# Mutating a minibinder against an aminoglycoside phosphotransferase domain

The target was an aminoglycoside phosphotransferase domain-containing protein from the Terrabacteria group, with this sequence: MAENDGHGLQEQSVEWVKAQFDEPVEVKNVKPLTGATSSTLYELVVSKESLECSYVLRLFHKADWLAKEPDLAKHEATSLQYAEKMGLPTPHLIAYDETGEKSGIPSVLMSKMPGSVVLQPSNDEIWLDQLAAALAMLHQKDATEFPYEYSPYNDAFLLEKPTWSKVQNDWMRAFYIVSGSRAVSRECLIHRDFHPANVLWENRQVSAIVDWVNACRGPAGIDVGHCRVNLAQMYGISVANDFLAAYERYAGSNFTYDPYWDLVSLTDILDGSPTVYPGWKAFGMKGLSNELVRHRLDDYLLSLLDRFDDF

The starting design was a minibinder of 70 residues: MKKSFDSDDDFLKAAKEILELMLKLASKIEEVRSSSSPDAKEQLSKLADNLNDAIKYLDEVIEDYEKSKS

Co-folded model of the target and the binder:
């Protein structure tokens, strides 16, 4: 019987999940989760002696991505174990299958963390402050033994002039700056994908940080910059600036701001004409359009170049 | 003497100019909101919501118009 409830999860994956528990279990209520664009996520309810617990199963099914980064499942599993060891609010690793030999597709099984994504908070100031505090706490963790190292996603030297932009020459200046000398930075643990859609909230407090696939040793500024470019698109420059100010308060003298890392983070998101990230819509964000996002990115770029000139 | 739009190209140009003005207005509202009292923030948030919906509508109109002319 190969029936998968119509949700697309293969029987081999379900049997692999069952095998990770010391006793017989049932897998129920398999539900695809929204917000993932490069991998597939399922929420699973596992029943043990009438007690039910929820888990998250990630499948790395894109062959071209696996060809470039064949250890994605191991990377996420390593990141979850390390973050837990450091006391961070992360999903607990249950099991992973790096090659997919047993599960059919390279996979990570993890606990489901309590809480929900909140993109339209009732109190923006408290929400933004707590978001910054969570990132600052993450960056305090020693990453000396973490085996993955930072590198930028884009080679800015190879980026083409963005035809969608109203300030194309300013973008070319940013590419030139990013291609130049790397700013001095100390290494810490970084998440590489920290932004509001990867933070869970319960009782108006951060309950979890999720999506650790890309964690590495690297500059805190790249994580700060990645969050800021997301905030600039979602809410505008003022919120991105308020986030930086809040982060600096929590990080103190352990962080020295350099706008270089904001420019790297900005150029790292370029892949054709910017569009509204589907995950924001999936989590209830309203009022965004492609042209608004593009306009906000141009404005954000100009604001960063001003910081760089003043620096 | 009144010059009407040469139908498709003149409309599209005017619509894009209006969109550009609306985007600049959205940025100004965001700036003013960030330094405003709680009551003013609430009013400016409502204004921003309405403007962003209008921006989205006009962007869709422009996109549909361009598709129908391809």
């Amino acid at each position: 019987m190969a029936e998968n409830d119509g949700h697309g999860l293969q029987e081999q994956s379900v049997e692999w999940v069952k095998a990770q528990f010391d006793e017989p279990v049932e897998v129920k209520n398999v539900k695809p989760l929204t917000g993932a664009t490069s991998s597939t996520l399922y929420e699973l309810v596992v029943s043990k002696e009438s007690l039910e617990c929820s888990y998250v199963l990630r499948l790395f099914h894109k062959a071209d991505w696996l060809a470039k980064e064949p250890d994605l499942a191991k990377h996420e599993a390593t990141s979850l174990q390390y973050a837990e060891k450091m006391g961070l609010p992360t999903p607990h690793l249950i099991a992973y299958d790096e090659t997919g030999e047993k599960s059919g597709i390279p996979s990570v099984l993890m606990s489901k963390m309590p809480g929900s994504v909140v993109l339209q908070p009732s109190n923006d100031e408290i929400w933004l402050d707590q978001l910054a505090a969570a990132l600052a706490m993450l960056h305090q963790k020693d990453a000396t033994e973490f085996p993955y190292e930072y590198s930028p996603y884009n080679d800015a030297f190879l980026l083409e002039k963005p035809t969608w932009s109203k300030v194309q020459n300013d973008w070319m200046r940013a590419f030139y700056i990013v291609s130049g000398s790397r700013a001095v930075s100390r290494e810490c643990l970084i998440h590489r994908d920290f932004h509001p859609a990867n933070v869970l909230w319960e009782n108006r407090q951060v309950s979890a940080i999720v999506d650790w696939v890309n964690a590495c040793r690297g500059p805190a500024g790249i994580d700060v910059g990645h969050c800021r470019v997301n905030l600039a698109q979602m809410y505008g420059i003022s919120v991105a600036n308020d986030f930086l100010a809040a982060y600096e308060r929590y990080a103190g003298s352990n962080f020295t701001y350099d706008p270089y890392w904001d420019l790297v983070s900005l150029t790292d998101i370029l892949d054709g004409s910017p569009t509204v990230y589907p995950g924001w819509k999936a989590f209830g964000m309203k009022g965004l359009s492609n042209e608004l996002v593009r306009h906000r990115l141009d404005d954000y770029l100009l604001s960063l170049l001003d910081r760089f000139d003043d620096f | 003497m009144k010059k009407s739009f040469d139908s498709d190209d003149d409309f599209l140009k005017a619509a894009k100019e209006i969109l550009e003005l609306m985007l600049k207005l959205a940025s100004k509202i965001e700036e003013v909101r960030s330094s405003s009292s709680p009551d003013a923030k609430e009013q400016l948030s409502k204004l921003a919501d309405n403007l962003n919906d209008a921006i989205k509508y006009l962007d869709e109109v422009i996109e549909d118009y361009e598709k129908s002319k391809s």

The site lay toward the target's C-terminal end. It included the helical residues E291, L292, H295 and D299, the loop from K286 to S289, and a second patch around S238. Every structure and outcome here is a prediction, with no experimental affinity data behind it.

From the binder's first helix, L19 touched the target's E291, and L23 lay against E291, L292 and H295. Further along, the binder's S27 hydrogen-bonded to H295 and D299, its E30 formed a salt bridge with R296, and its S34 hydrogen-bonded to S238. From the second helix, N52, K56 and D59 met the target's stretch from G287 to L292.

A script chose the mutations, all in the binder. Each trial was built on the running best and compared with it, beginning with the starting design.

## Trial 1: A48->K

With A48->K, predicted affinity fell sharply. The alanine, in the binder's second helix, had made no lasting contact with the target, and the lysine variant could not be placed reliably. A long, positive side chain may have been hard to accommodate near the target's R296, but no lost contact explained the result.

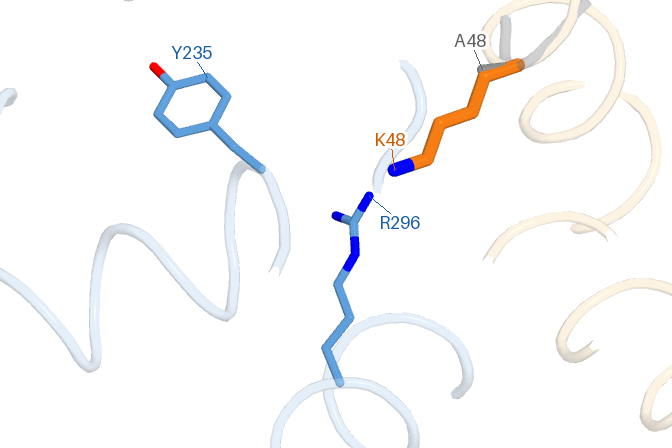
A48->K laid onto the earlier pose near the target's Y235 and R296, with the old side chain in gray, the new one in orange and target residues in blue. The close-ups each come from a single predicted structure, whose polar contacts are dashed; the text counts only contacts that most of the models share.

## Trial 2: E30->W

E30->W was predicted to be very harmful. The glutamate, in the first helix, had paired with the target's R296. Tryptophan replaced its negative charge with a bulky ring system, and the binder no longer had a well-defined position. Either the missing charge or the added bulk could have been responsible.

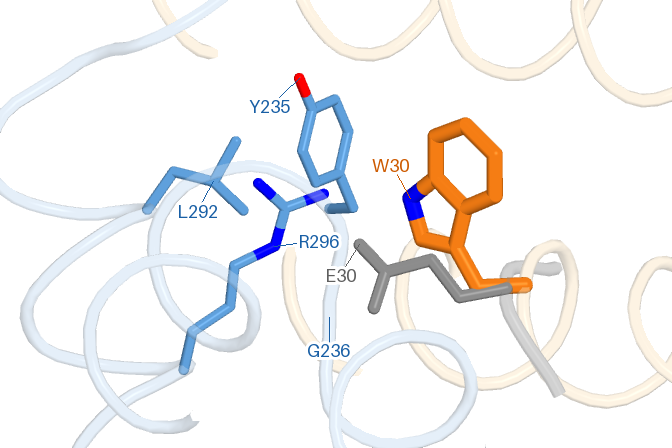
E30->W laid onto the earlier pose, with the target's Y235, G236, L292 and R296.

## Trial 3: L23->E

Predicted affinity dropped steeply with L23->E. This first-helix leucine had rested against the target's E291, L292 and H295, while its backbone hydrogen-bonded to H295. The glutamate variant gave no trustworthy complex. A carboxylate is costly to bury, and here it would also have been near the acidic E291.

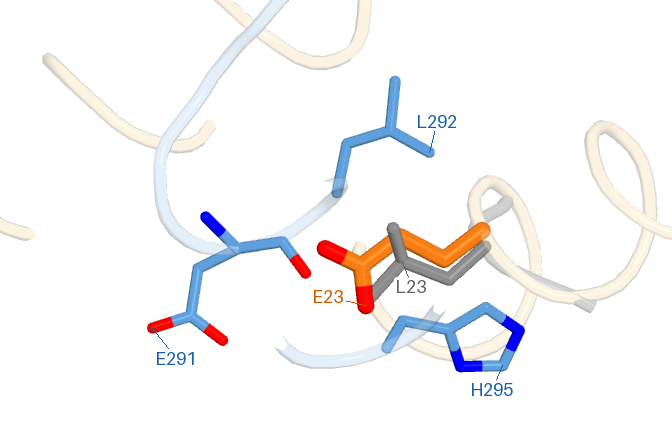
L23->E laid onto the earlier pose beside the target's E291, L292 and H295.

## Trial 4: L23->P

L23->P was also predicted to do great harm, and it left the binding mode uncertain. Proline cannot reach as far as leucine did toward the target's L292 and H295. It also tends to kink helices, which could have disturbed neighboring contacts.

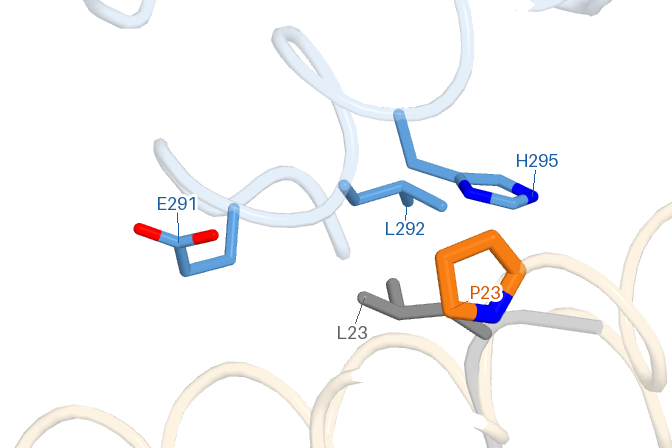
L23->P superimposed on the earlier pose, with the target's E291, L292 and H295.

## Trial 5: L23->F

For L23->F, the predicted loss of affinity was again large. Phenylalanine kept the position hydrophobic, yet no dependable arrangement replaced leucine's contacts. So, was a nonpolar side chain enough? Apparently not: the space against the target's L292 and H295 seemed to demand a particular size and shape.

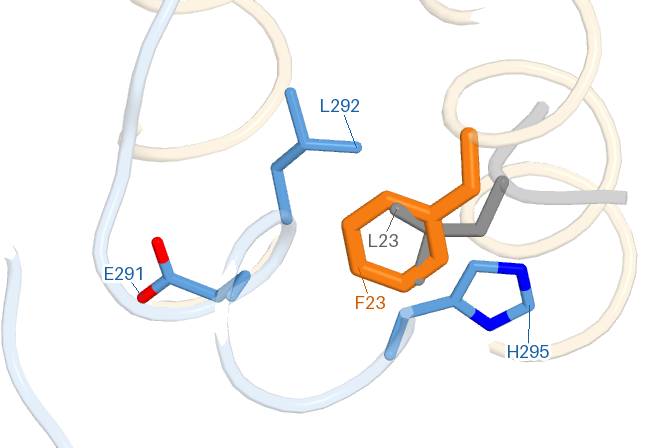
L23->F with the target's E291, L292 and H295.

## Trial 6: E30->N

E30->N lowered predicted affinity greatly. Asparagine is polar but shorter than glutamate, and being neutral it could not keep the salt bridge to the target's R296. The binder's placement became doubtful. Since both a large and a small replacement had this effect, glutamate's charge or its polar reach probably mattered. The starting design remained the running best.

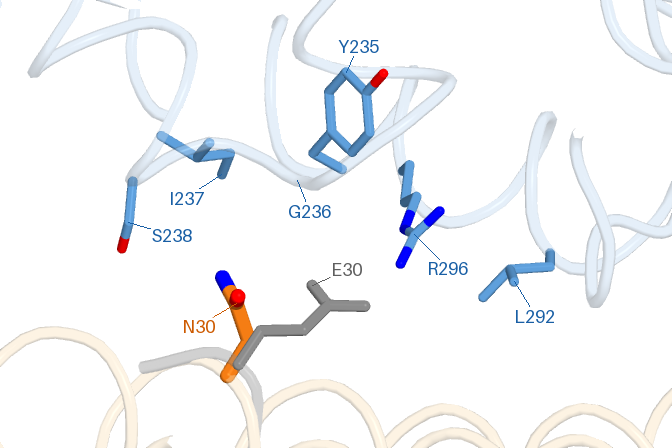
E30->N laid onto the earlier pose among the target's Y235, G236, I237, S238, L292 and R296.

## Trial 7: N52->A/K56->Q

With N52->A/K56->Q, predicted affinity rose sharply. Both positions lay in the second helix. N52 had touched the target's G287 and L292, whereas the smaller alanine touched only G287. K56 had rested on S289, whereas glutamine lay along G287, L288 and S289 and hydrogen-bonded to the backbone of the first two.

An amide suits an exposed loop backbone because it can both donate and accept hydrogen bonds, and alanine favors a helix. Either might have helped, but neither mutation was tested alone.

Contacts shifted elsewhere too. The binder's L23 lost touch with E291. Its E30 gave up R296, settling against G236 and hydrogen-bonding to the side chain and backbone of S238, so the original salt bridge was dispensable in this setting. The double mutant became the running best.

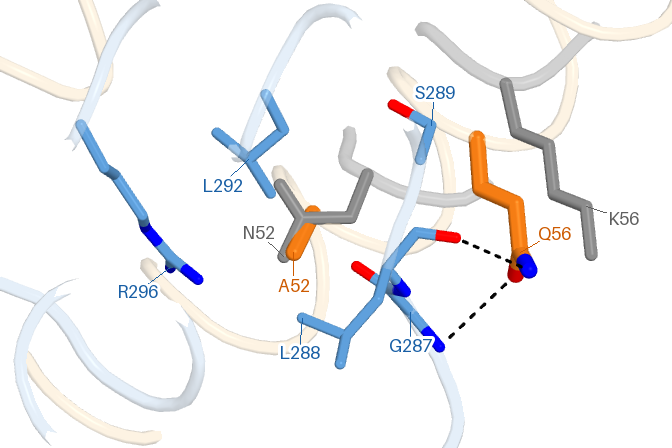
N52->A/K56->Q with the target's G287, L288, S289, L292 and R296.

## Trial 8: E20->K

E20->K was predicted to be harmful. In the running best, this first-helix glutamate formed a salt bridge with the target's K166. Lysine found no stable partner. Reversing the charge removed an attraction and may have added repulsion, and the mutation was dropped.

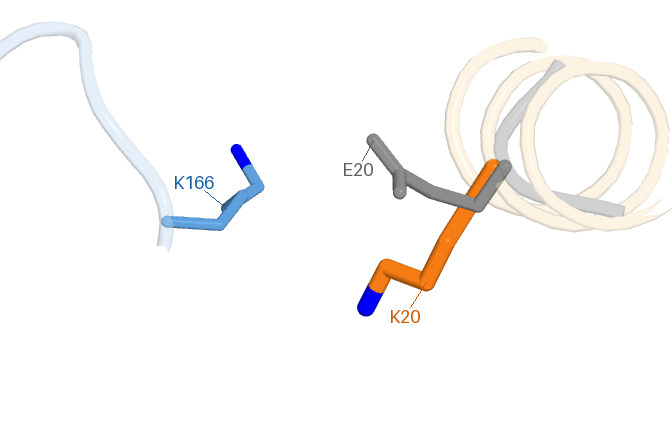
E20->K and the target's K166.

## Trial 9: S34->G

Predicted affinity rose with S34->G. By now the serine, in the first helix, only grazed the target's S238, and glycine did the same. The difference appeared next door, where the binder's R33 came to lie against S238 and formed a salt bridge with D242. Glycine may have given the arginine the room or backbone freedom to reach that acidic partner. This mutation joined the previous pair in the running best.

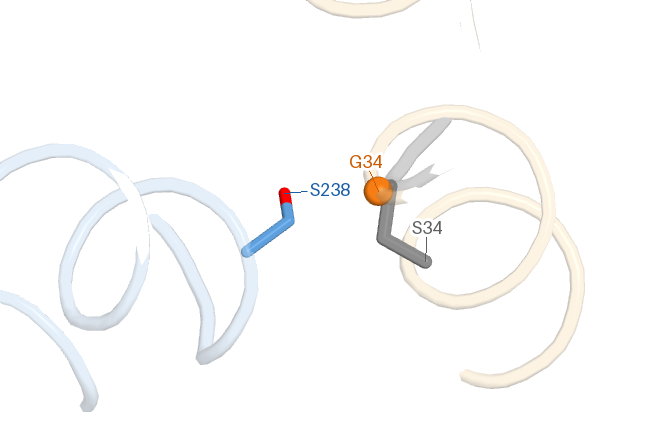
S34->G beside the target's S238.

## Trial 10: A26->L

A26->L brought a fall in predicted affinity. The first-helix alanine had no persistent target contact, and leucine merely brushed the target's L292 and R296. Meanwhile the binder's D59 gained a hydrogen bond to S289 and was no longer close to the like-charged E291, but Q56 stopped packing on S289. These mixed changes gave no clear explanation, though the extra bulk may have nudged the interface out of fit. Alanine was kept.

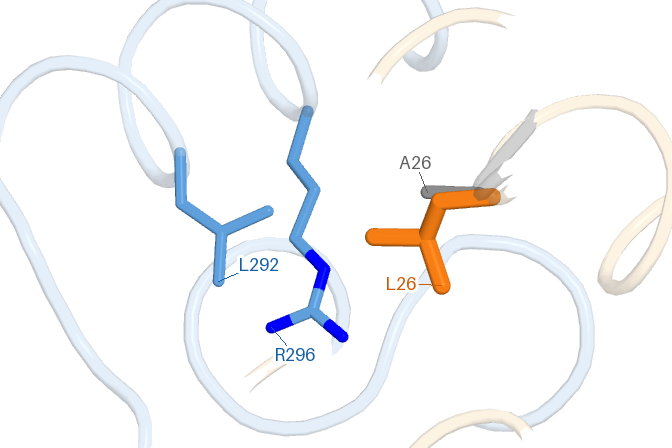
A26->L with the target's L292 and R296.

## Trial 11: D10->E

D10->E was predicted to be harmless, though it offered no gain. Neither residue at this first-helix position engaged the target. The mutation lengthened the side chain by one carbon and kept its charge, and it was not carried forward.

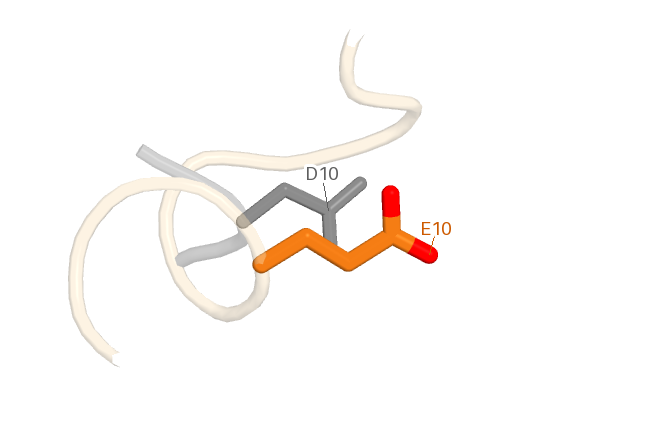
D10->E, with no target residue close enough to be drawn.

## Trial 12: L23->N

Predicted affinity plunged with L23->N. In the running best, leucine still packed against the target's L292 and H295 and kept its backbone hydrogen bond to H295. With asparagine, the complex could not be modelled with confidence. Its amide is branched much like leucine but is polar, suggesting that the position needed nonpolar character as well as shape.

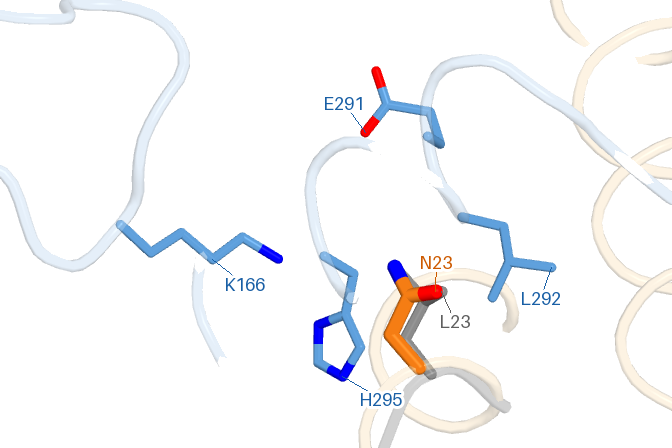
L23->N laid onto the earlier pose, with the target's K166, E291, L292 and H295.

## Trial 13: S68->R

S68->R left predicted affinity about where it was. This position, near the end of the second helix, made no regular contact as either serine or arginine. The added charge apparently had no partner within reach, and the running best stood.

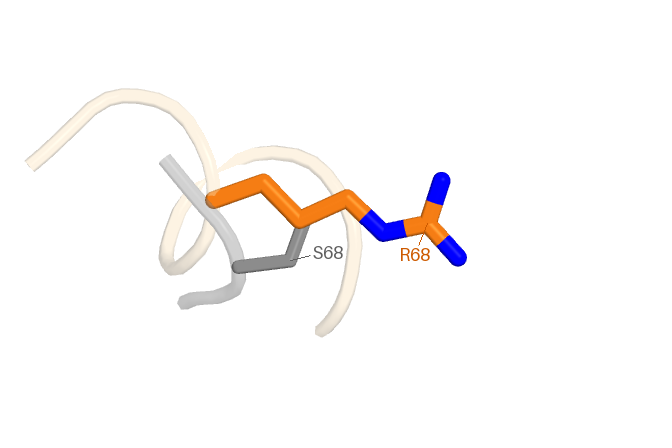
S68->R, with no target residue near enough to show.

## Trial 14: A48->K

Tried on the current running best, A48->K was predicted to be harmless. Where alanine had made no contact, lysine lay against the target's Y235 and hydrogen-bonded to its backbone. It also came close to the positive R296, and that repulsion may have cancelled the benefit.

Remember that this mutation had been very harmful in the starting design. Its predicted effect depended on the rest of the binder, perhaps because the revised interface could absorb it. With no gain, it was set aside.

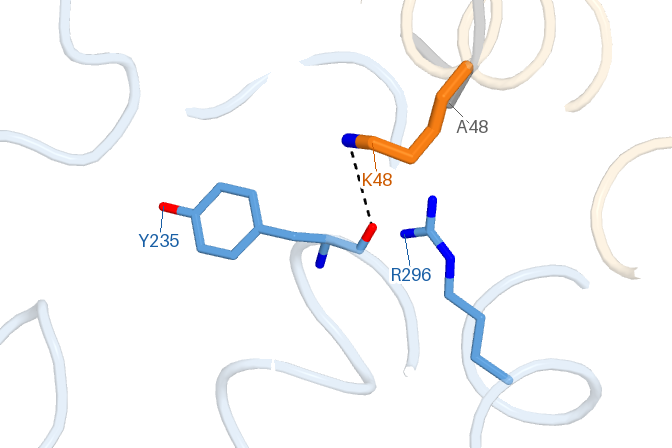
A48->K with the target's Y235 and R296.

## Trial 15: L23->V

L23->V caused a large fall in predicted affinity, with no reliable placement on the target. Valine is nonpolar, but it is shorter than leucine and less comfortable in a helix, so it probably could not fill the space against the target's L292 and H295. Like the other replacements here, it failed to match leucine's combination of reach, shape and hydrophobicity.

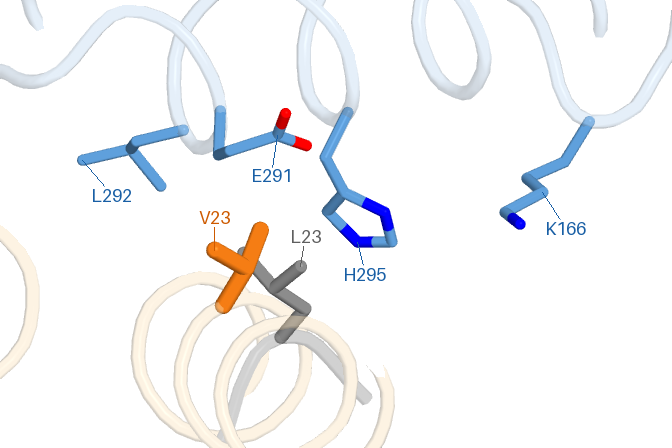
L23->V near the target's K166, E291, L292 and H295.

## Trial 16: S45->T/A48->K

S45->T/A48->K was predicted to be severely harmful. Neither original residue, both in the second helix, had held a contact with the target, and the double mutant had no convincing bound position. Because A48->K alone was tolerated on this same design, the damage pointed to threonine or to its combination with lysine. Threonine's extra methyl group might have caused crowding or strained the helix, but the contacts could not say.

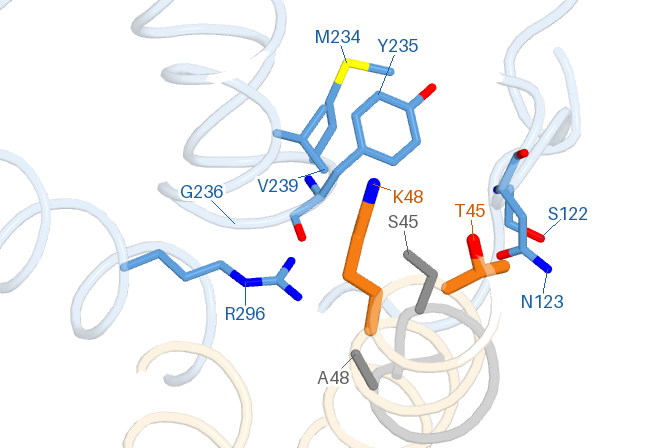
S45->T/A48->K laid onto the earlier pose, with the target's S122, N123, M234, Y235, G236, V239 and R296.

## Trial 17: D6->K/A48->K

With D6->K/A48->K, predicted affinity was essentially unchanged. Position 6, in a binder loop, stayed clear of the target with either charge. K48 again packed on the target's Y235 and hydrogen-bonded to its backbone, close to R296.

The binder's D59 gained a hydrogen bond to S289 and lost its proximity to E291, while Q56 lost its packing on S289. The same exchange had accompanied A26->L, so by itself it did not seem to decide the outcome. Neither mutation was kept.

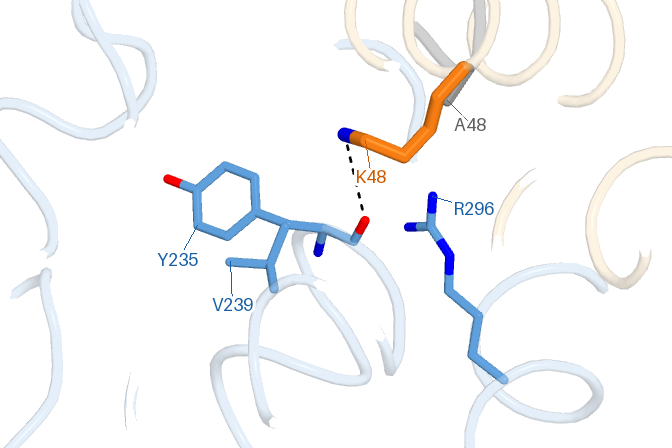
A48->K with the target's Y235, V239 and R296.

## The final design

The best design overall carried S34->G/N52->A/K56->Q. Its predicted affinity was far above that of the start, and its interface was modelled with confidence.

Its sequence was: MKKSFDSDDDFLKAAKEILELMLKLASKIEEVRGSSSPDAKEQLSKLADNLADAIQYLDEVIEDYEKSKS

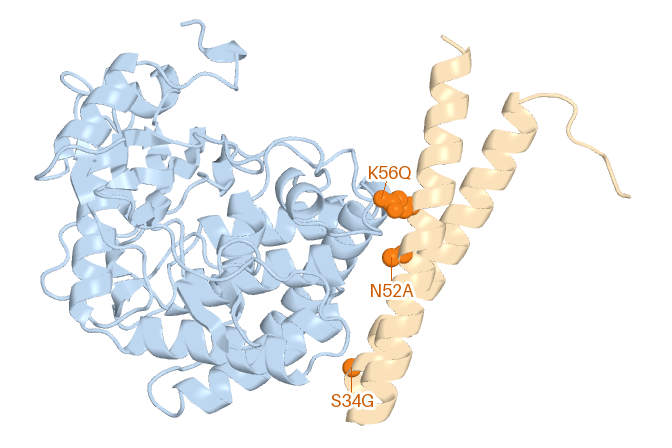
The whole final complex, with the target in pale blue, the binder in pale orange and the side chains that differ from the start as orange spheres.

## What this target wants from a binder

At the center, the predictions favored leucine at binder position 23, against the target's L292 and H295. Around it, the binder's L19 packed on E291, its I55 packed on L292, and its S27 hydrogen-bonded to H295 and D299, although those three positions were never varied.

Around that core, they favored well-matched polar groups: glutamate at 20 facing the target's K166, and glutamate at 30 reaching S238. Glycine at 34 was preferred to serine, and the binder's R33 and K41 both paired with the target's D242. Along the target's G287 to S289 loop, the favored combination was a small alanine at 52 with a hydrogen-bonding glutamine at 56.

The predictions argued against every tested replacement of L23 or E30, a positive charge at 20, leucine's bulk at 26, and threonine at 45 together with lysine at 48. Lysine at 48 was at best neutral despite its new contacts, and mutations away from the interface, at 6, 10 and 68, brought no predicted gain.